Mutating a nanobody against the transcription antitermination protein NusB

The target was NusB from Acinetobacter baylyi: MSQTLQAAYAAKRKARRFAVQGIYEWQMSRNPVHEIEARTRVENAMHKVDLGYYHELLTQVVAQHETLDTLLVPVLDRELNALDGVELATLRLGAYELRDHLEIPYRVVLDEAIELAKHFGGADSHKYINGVLDRLASRLREAEKQQAN

The starting nanobody, numbered sequentially along its chain, was: QVQLQQSGGGLVQAGGSLRLSCAASGRTSRIGIVGWFRQAPGKEREFVGGIIRSSGSTTYADSVRGRFTISRDDAKATVYLQMNSLKPEDTAVYYCATNFNDRVSPEPDGYLIWGQGTQVTVSS

Computed backbone of the complex, before any changes:
């Protein structure tokens, strides 16, 4: 039972990694998302990945990037186009989870976004991402944050 | 942004040598690591080796250690994979990939930007 739960968390962590990789590719190339996903599934070992969550994250974050950006802009300290591409992809994914996955505690969303930033980004990206998503959580998860205080 | 253009590759007899190139363009100062992967037909992408750009430190998979060497030319923003003592088992499409951190990863999900791939065929 504990090993099964650990496997589920690891499978979702890998799904987030592949999703950020795909979102980043889409941001840079504007290749169709279905082509990005198909290539990733063929070229990589996917048996330990939560494929359903990978598919959801990649497709939904890209499809809804404009509305996710409207959530992010008020809590950024700079223009969207000044963000590093890795930071933007990670913030969009984090914003999506904060808005659409209320079953995931906001602290877990932040912790996973920090992990993605450390995995892909430069030295201090994780601090910036944590600050932005913490402020966004005050807007989207107000009741949950009040109970955590 | 960073793009990777691969060159080299082709057909070579067993025991022969080949050098692959991975030329970066764009904001190349952002590159922290370059990794090499290969994919044989019907198999998953396999880590071959990698280099940390700031230090020049290299890491290799056991299957190629002693036969393959990774080097760089900072003036050309290019990383090379020198492949010696080639075996038919080395036949694959070879990919270079990069990320902005300075940690070499044996996992493909540790890399954001990928070259287009180049075929290497080793005949017996």
């Amino acid at each position: 039972m504990s090993q099964t739960l650990q496997a589920a968390y690891a499978a979702k962590r890998k799904a987030r990694r592949f999703a950020v990789q795909g979102i980043y590719e889409w941001q840079m190339s504007r290749n169709p998302v279905h082509e990005i996903e198909a290539r990733t599934r063929v070229e990589n070992a996917m048996h330990k990945v939560d494929l359903g969550y990978y598919h959801e994250l990649l497709t939904q974050v890209v499809a809804q990037h404009e509305t996710l950006d409207t959530l992010l802009v008020p809590v950024l300290d700079r223009e969207l186009n000044a963000l590093d591409g890795v930071e933007l992809a990670t913030l969009r994914l984090g914003a999506y989870e904060l808005r659409d996955h209320l079953e995931i505690p906001y602290r877990v969303v932040l912790d996973e976004a920090i992990e993605l930033a450390k995995h892909f980004g430069g030295a201090d990206s994780h601090k910036y991402i944590n600050g932005v998503l913490d402020r966004l959580a005050s807007r989207l998860r107000e009741a949950e944050k009040q109970q955590a205080n | 942004q960073v793009q990777l253009q691969q060159s080299g590759g082709g057909l070579v007899q067993a025991g022969g040598s080949l050098r692959l190139s991975c030329a970066a363009s764009g904001r190349t100062s952002r590159i922290g690591i370059v990794g090499w992967f290969r994919q044989a037909p019907g198999k998953e992408r396999e880590f071959v080796g990698g280099i940390i750009r700031s230090s020049g430190s290299t890491t290799y998979a056991d299957s190629v250690r002693g036969r393959f060497t990774i080097s760089r030319d900072d003036a050309k923003a290019t990383v090379y994979l020198q492949m010696n003592s080639l075996k038919p088992e080395d036949t694959a499409v070879y990919y270079c990939a990069t990320n902005f951190n300075d940690r070499v990863s044996p996992e493909p999900d540790g890399y954001l930007i990928w070259g287009q791939g180049t075929q290497v065929t080793v005949s017996s």

All structures and binding effects described here were computed, and none was measured.

Step 1. D109Y + G110R + Y111S, in the nanobody's CDR3 loop, weakened the modelled interaction. The variant could not be placed reliably on the target. In the starting design, D109 had formed a salt bridge with the target's K14 and rested against its R17 and F18, a basic patch suited to a carboxylate. G110 had grazed target H119 and F120, and the backbone of Y111 had hydrogen-bonded to target Q21. Losing the charge or crowding the glycine's position could explain the result, but the effects could not be separated. The starting design remained the baseline.

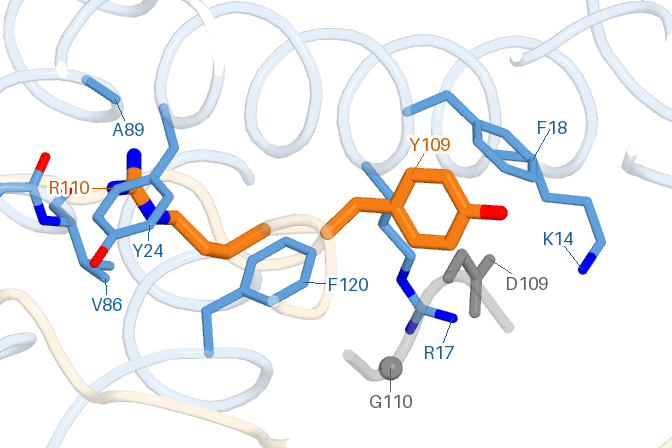
D109Y and G110R, laid onto the baseline pose near target K14, R17, F18 and F120, with old side chains gray, new ones orange and target residues blue. Here and below, any dashes link polar atoms that lie close in one sampled model; some don't hold up in repeat predictions, and the text doesn't count them.

Step 2. With L112G alone, the modelled interaction became weaker, and no dependable binding pose emerged. This CDR3 leucine had nestled among Q21, Y24, V86 and F120 of the target, a largely hydrophobic group. Glycine has no side chain to fill such a space and also loosens the backbone, so the site probably needed nonpolar bulk. Leucine was retained.

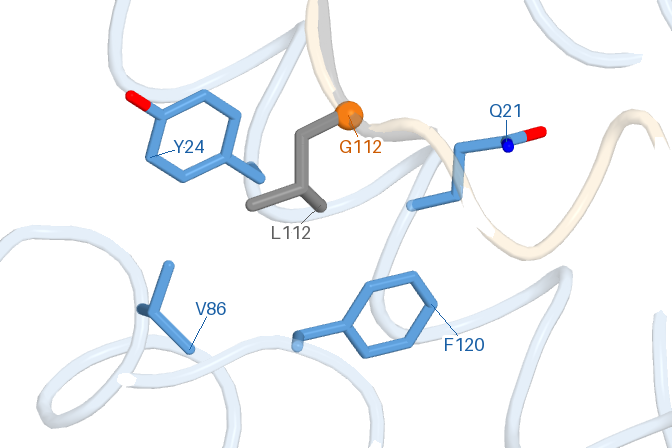
L112G, laid onto the baseline pose among target Q21, Y24, V86 and F120.

Step 3. N99T + F100Y + L112M, all in CDR3, made the modelled interaction stronger. N99 had hydrogen-bonded to the backbone of target H119, whereas T99 bonded to that of F120 and still leaned on that residue. F100 had packed against target V86. Y100 kept that contact, extended to the target's D84 and G121, made a backbone-to-backbone bond with F120, and hydrogen-bonded to D84, as a tyrosine hydroxyl can and a phenylalanine cannot. The longer, more flexible M112 kept leucine's partners and also reached target V20. Elsewhere, the nanobody's Q1 and R45 gained hydrogen bonds to the target backbone at G85 and E43, respectively. No single mutation could be credited, and all three entered the baseline.

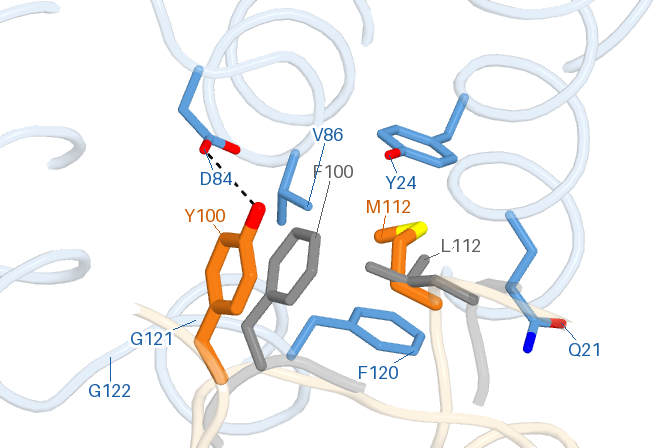
L112M and F100Y, shown with target Q21, Y24, D84, V86 and F120.

Step 4. P108T strengthened the modelled interaction greatly. The CDR3 proline had bonded to target Q21 through its backbone. Threonine preserved that bond and added one to target N44, which proline's hydrocarbon ring could not offer. The framework residue E44 of the nanobody also came to rest on target E43, while the nanobody's N101 lost a hydrogen bond to the backbone of target K118. The new link to N44 was a likely source of the gain, although releasing proline's constraint on the loop may have helped too. This variant became the baseline.

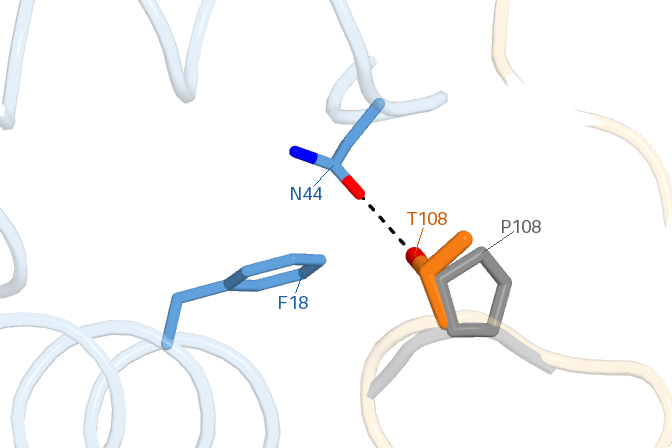
P108T, shown with target F18 and N44.

Step 5. After T99V + Y100F + Y111H, the modelled interaction was much weaker, and the variant's position on the target was uncertain. Valine and phenylalanine closely resemble the residues they replaced but lack their hydroxyls, which in the baseline could account for the bonds from T99 to the backbone of target F120 and from Y100 to target D84. Similar shape may not have compensated for the missing polar groups, though the histidine at 111 could also have contributed. The baseline was kept.

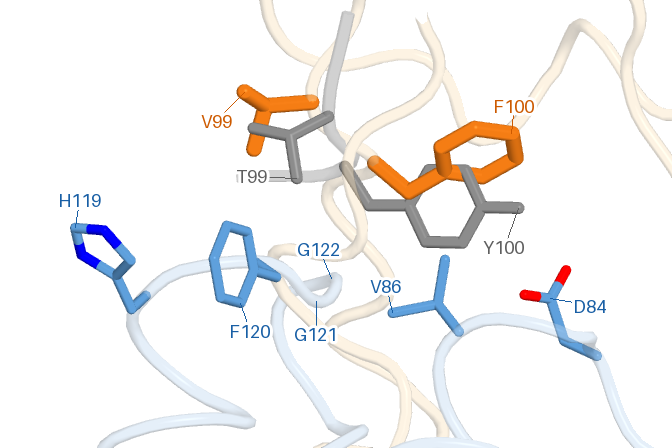
Y100F and T99V, laid onto the baseline pose beside target D84, V86, H119 and F120.

Step 6. Y100F + N101G + E107D also left the modelled interaction far weaker, with no trustworthy pose. Besides removing the tyrosine hydroxyl, these CDR3 mutations deleted the N101 side chain, which had bonded to the backbone of target H119, and shortened E107, which had formed a salt bridge with target K14. Aspartate keeps the charge but may have lacked the reach. None of the three was adopted.

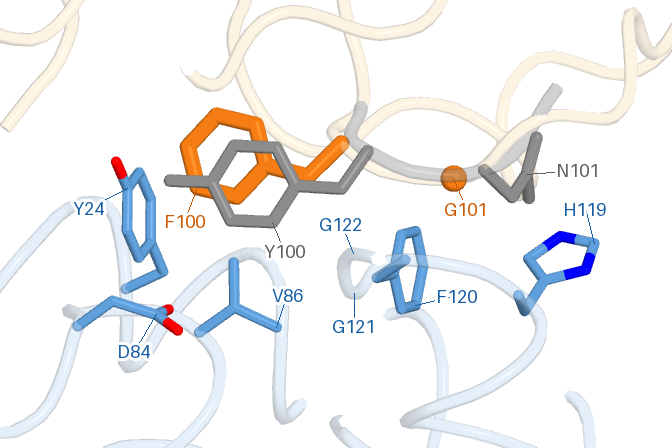
Y100F and N101G, shown with target D84, V86, H119, F120 and G121.

Step 7. Y100F + T108P + M112L, which restored three starting residues, sharply weakened the modelled interaction. This variant still had a clear pose, so its losses could be traced. F100 stayed against target V86 and G121 but let go of D84. P108 kept its backbone bond to target Q21 but had none to N44. L112 held on to the target's Y24, V86 and F120 while losing V20 and Q21. Framework contacts shifted as well, including a new bond from the nanobody's Q39 to the backbone of target V42. The result agreed with steps 3 and 4 without showing how much each reversal cost, and the baseline stood.

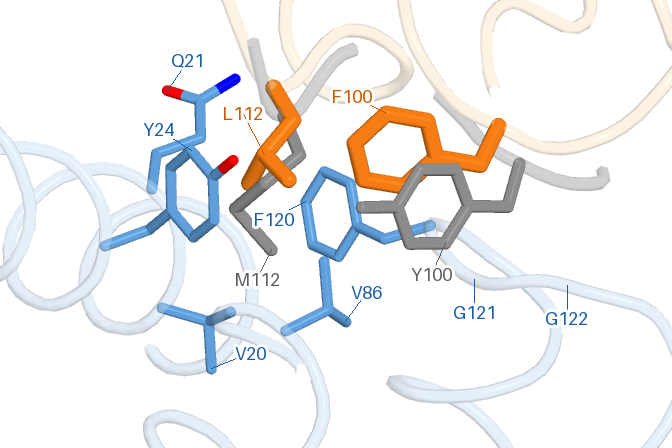
Y100F and M112L, shown with target V20, Q21, Y24, V86 and F120.

Step 8. The modelled interaction became much weaker with Y100R + D109S + I113T, and no convincing complex was obtained. Arginine might in principle have paired with target D84, but it lacks the ring that had lain against target V86 and G121. Serine removed the charge through which D109 engaged the target's K14 and R17, and threonine put a smaller, more polar group where I113 had touched target Y24. Any of these CDR3 changes could have been responsible, and all were discarded.

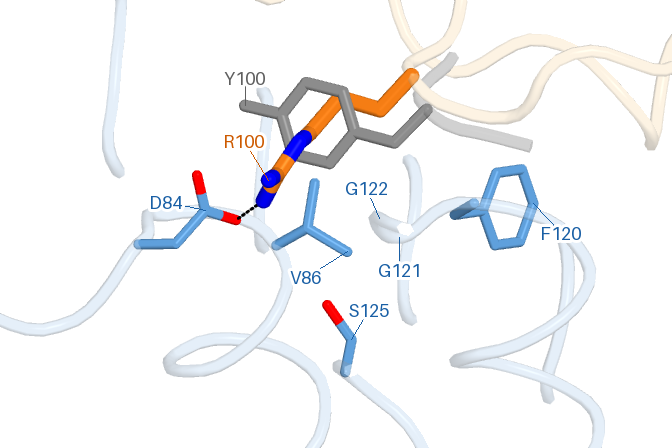
Y100R, shown with target D84, V86, F120 and G121.

Step 9. Y100F + E107V + T108N produced a far weaker modelled interaction. The pose was too uncertain for new contacts to be assigned. Valine could not replace the salt bridge from E107 to target K14, and asparagine, though polar, need not have met target N44 with threonine's geometry. Because the hydroxyl at 100 was lost at the same time, neither position was tested cleanly. The baseline was unchanged.

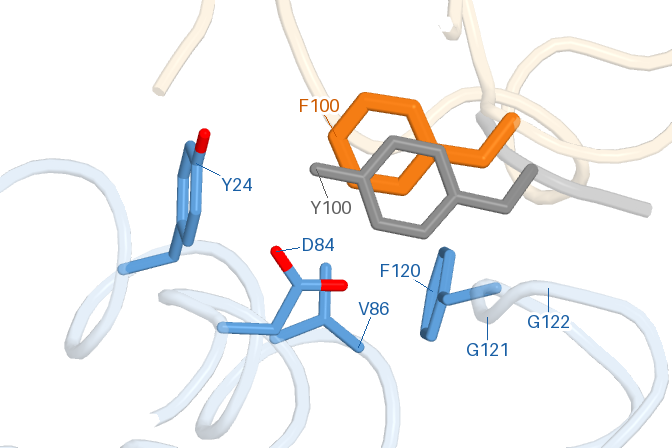
Y100F, shown with target Y24, D84, V86 and F120.

Step 10. With Y100F + E107H + G110T, the modelled interaction again weakened greatly, and no reliable pose was found. Histidine offered no negative charge to target K14. G110 had only brushed the target's Q21, H119 and F120, but a branched threonine there may have crowded them or strained the loop. The recurring loss of the bond from Y100 to target D84 was another possible cause. These mutations were dropped.

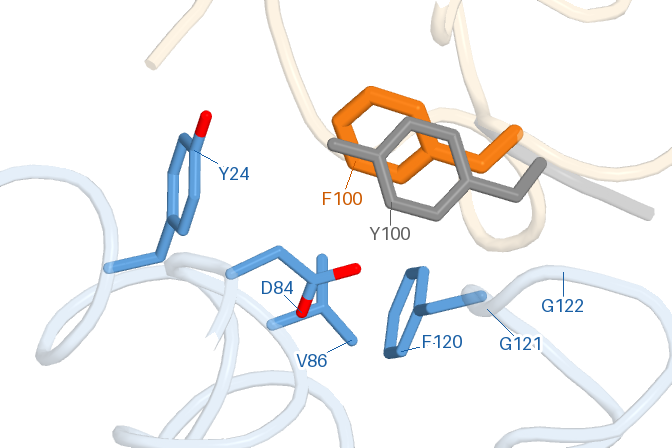
Y100F, shown near target D84, V86, G121 and G122.

Step 11. R53V, in CDR2, left the modelled interaction essentially unchanged. Neither arginine nor valine made a persistent contact with the target, which probably explained why so large a change in size and charge was tolerated. The baseline kept its arginine.

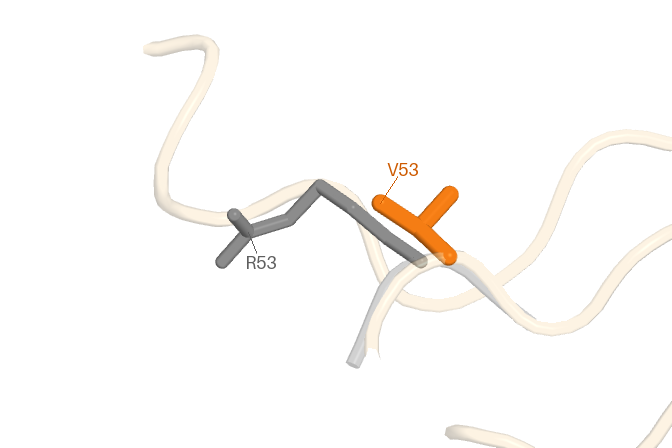
R53V, with no target residue close enough to be drawn.

Step 12. R30Y + Y100L + Y111D made the modelled interaction much weaker and left the binding mode unresolved. R30, in CDR1, had formed salt bridges with the target's acidic D84 and E87, which a neutral tyrosine cannot do. Leucine at 100 had neither ring nor hydroxyl, so both of these partners of D84 were altered together. Aspartate also replaced an aromatic side chain at 111 with a charge. The baseline was retained.

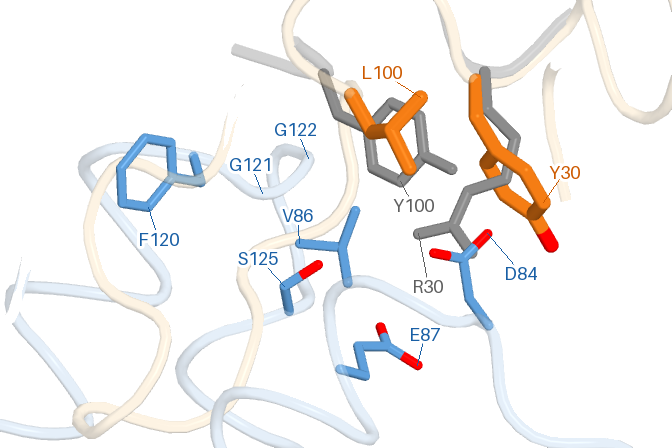
Y100L and R30Y, laid onto the baseline pose near target D84, V86, E87 and F120.

Step 13. A much weaker modelled interaction, again without a credible pose, followed R30Y + R103F + Y111V. Y100 was intact this time, but the charge of R30 was once more removed from the target's acidic patch. R103, in CDR3, had made only glancing contact with target K118. Y111 had bonded to target Q21 through its backbone, so the contacts did not reveal a role for its ring, which may have supported the loop's shape. Nothing was carried forward.

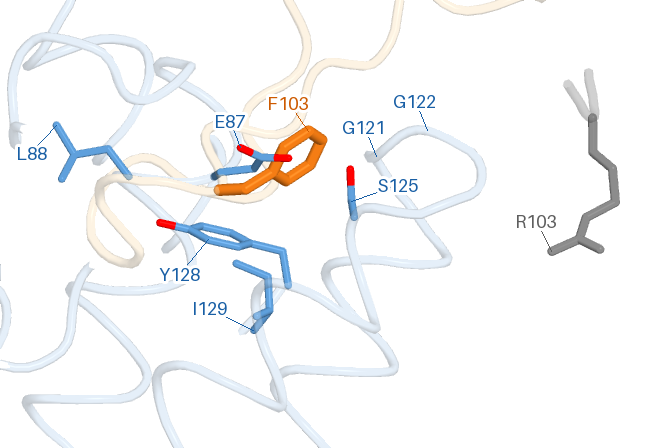
R103F, laid onto the baseline pose near target E87, L88, S125 and Y128.

Step 14. N101S weakened the modelled interaction. Like asparagine, serine hydrogen-bonded to the backbone of target H119 and kept the backbone-to-backbone bond with target G121. The contacts therefore did not explain the loss, although the shorter side chain may have bonded with poorer geometry. Asparagine stayed.

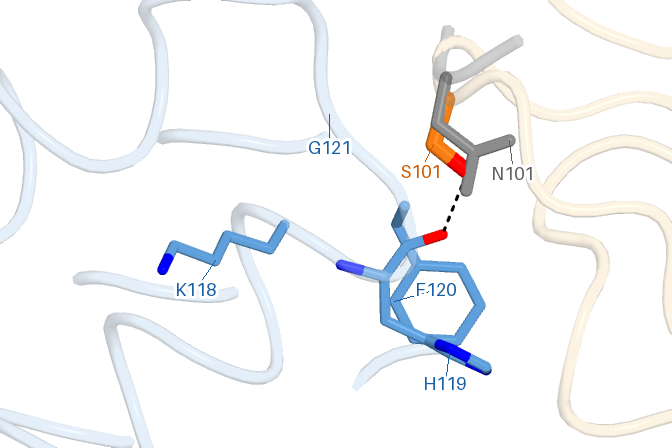
N101S, shown with target K118, H119, F120 and G121.

Step 15. I33V + D102E + P106D gave a stronger modelled interaction. None of these positions, the first in CDR1 and the others in CDR3, held a lasting contact with the target before or after mutation, so direct contacts offered no explanation. An indirect effect on loop shape or charge was possible, but it could not be assigned to any one mutation. All three were carried forward.

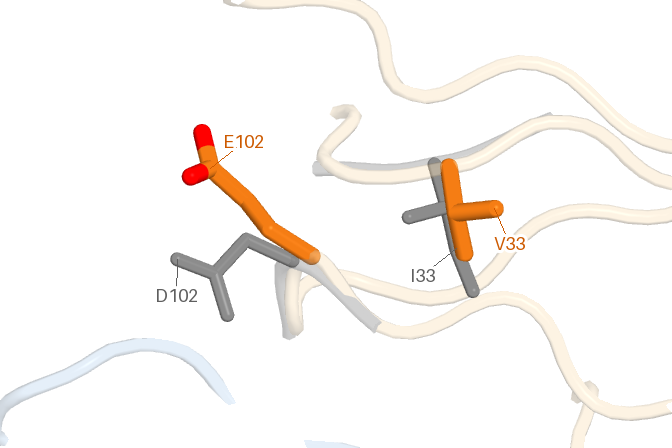
I33V and D102E, with no target residue close enough to be drawn.

The design from step 15 was the best overall. It carried I33V + N99T + F100Y + D102E + P106D + P108T + L112M, and its modelled interaction was far stronger than that of the starting nanobody, with a confidently predicted interface. Its sequence was: QVQLQQSGGGLVQAGGSLRLSCAASGRTSRIGVVGWFRQAPGKEREFVGGIIRSSGSTTYADSVRGRFTISRDDAKATVYLQMNSLKPEDTAVYYCATTYNERVSDETDGYMIWGQGTQVTVSS

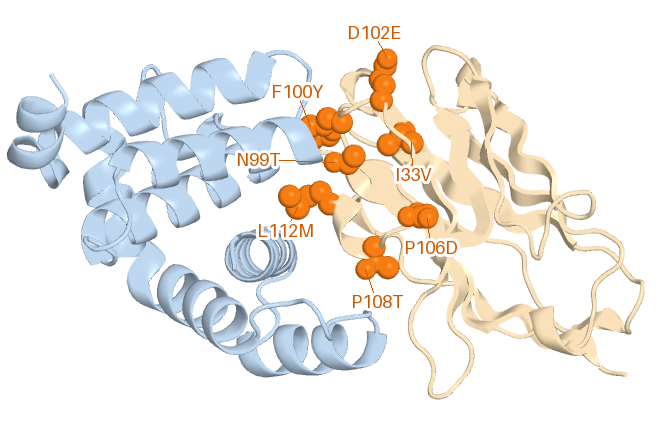
The whole final complex, with the target pale blue, the nanobody pale orange and the side chains that differ from the start as orange spheres.

The predictions favored a binder that engaged NusB mainly through CDR3, with further contacts from R30 and from framework residues Q39, E44 and R45 around target E43. Position 112 needed a sizeable hydrophobic side chain, methionine in the best design, for the patch formed by target V20, Y24, V86 and F120, with the binder's I113 alongside on Y24. Threonine was favored over proline at 108, where it bonded to target N44, and asparagine over serine at 101, next to the target backbone around H119. These three positions had the support of single mutations.

Evidence from combined mutations was less direct. It favored threonine at 99 against target F120, tyrosine at 100 to span target V86 and D84, acidic residues at 107 and 109 facing the basic patch of K14 and R17, and arginine at 30 facing D84. On these predictions, the changes to avoid were emptying position 112, removing those hydroxyls or complementary charges and, more tentatively, enlarging G110 or replacing Y111.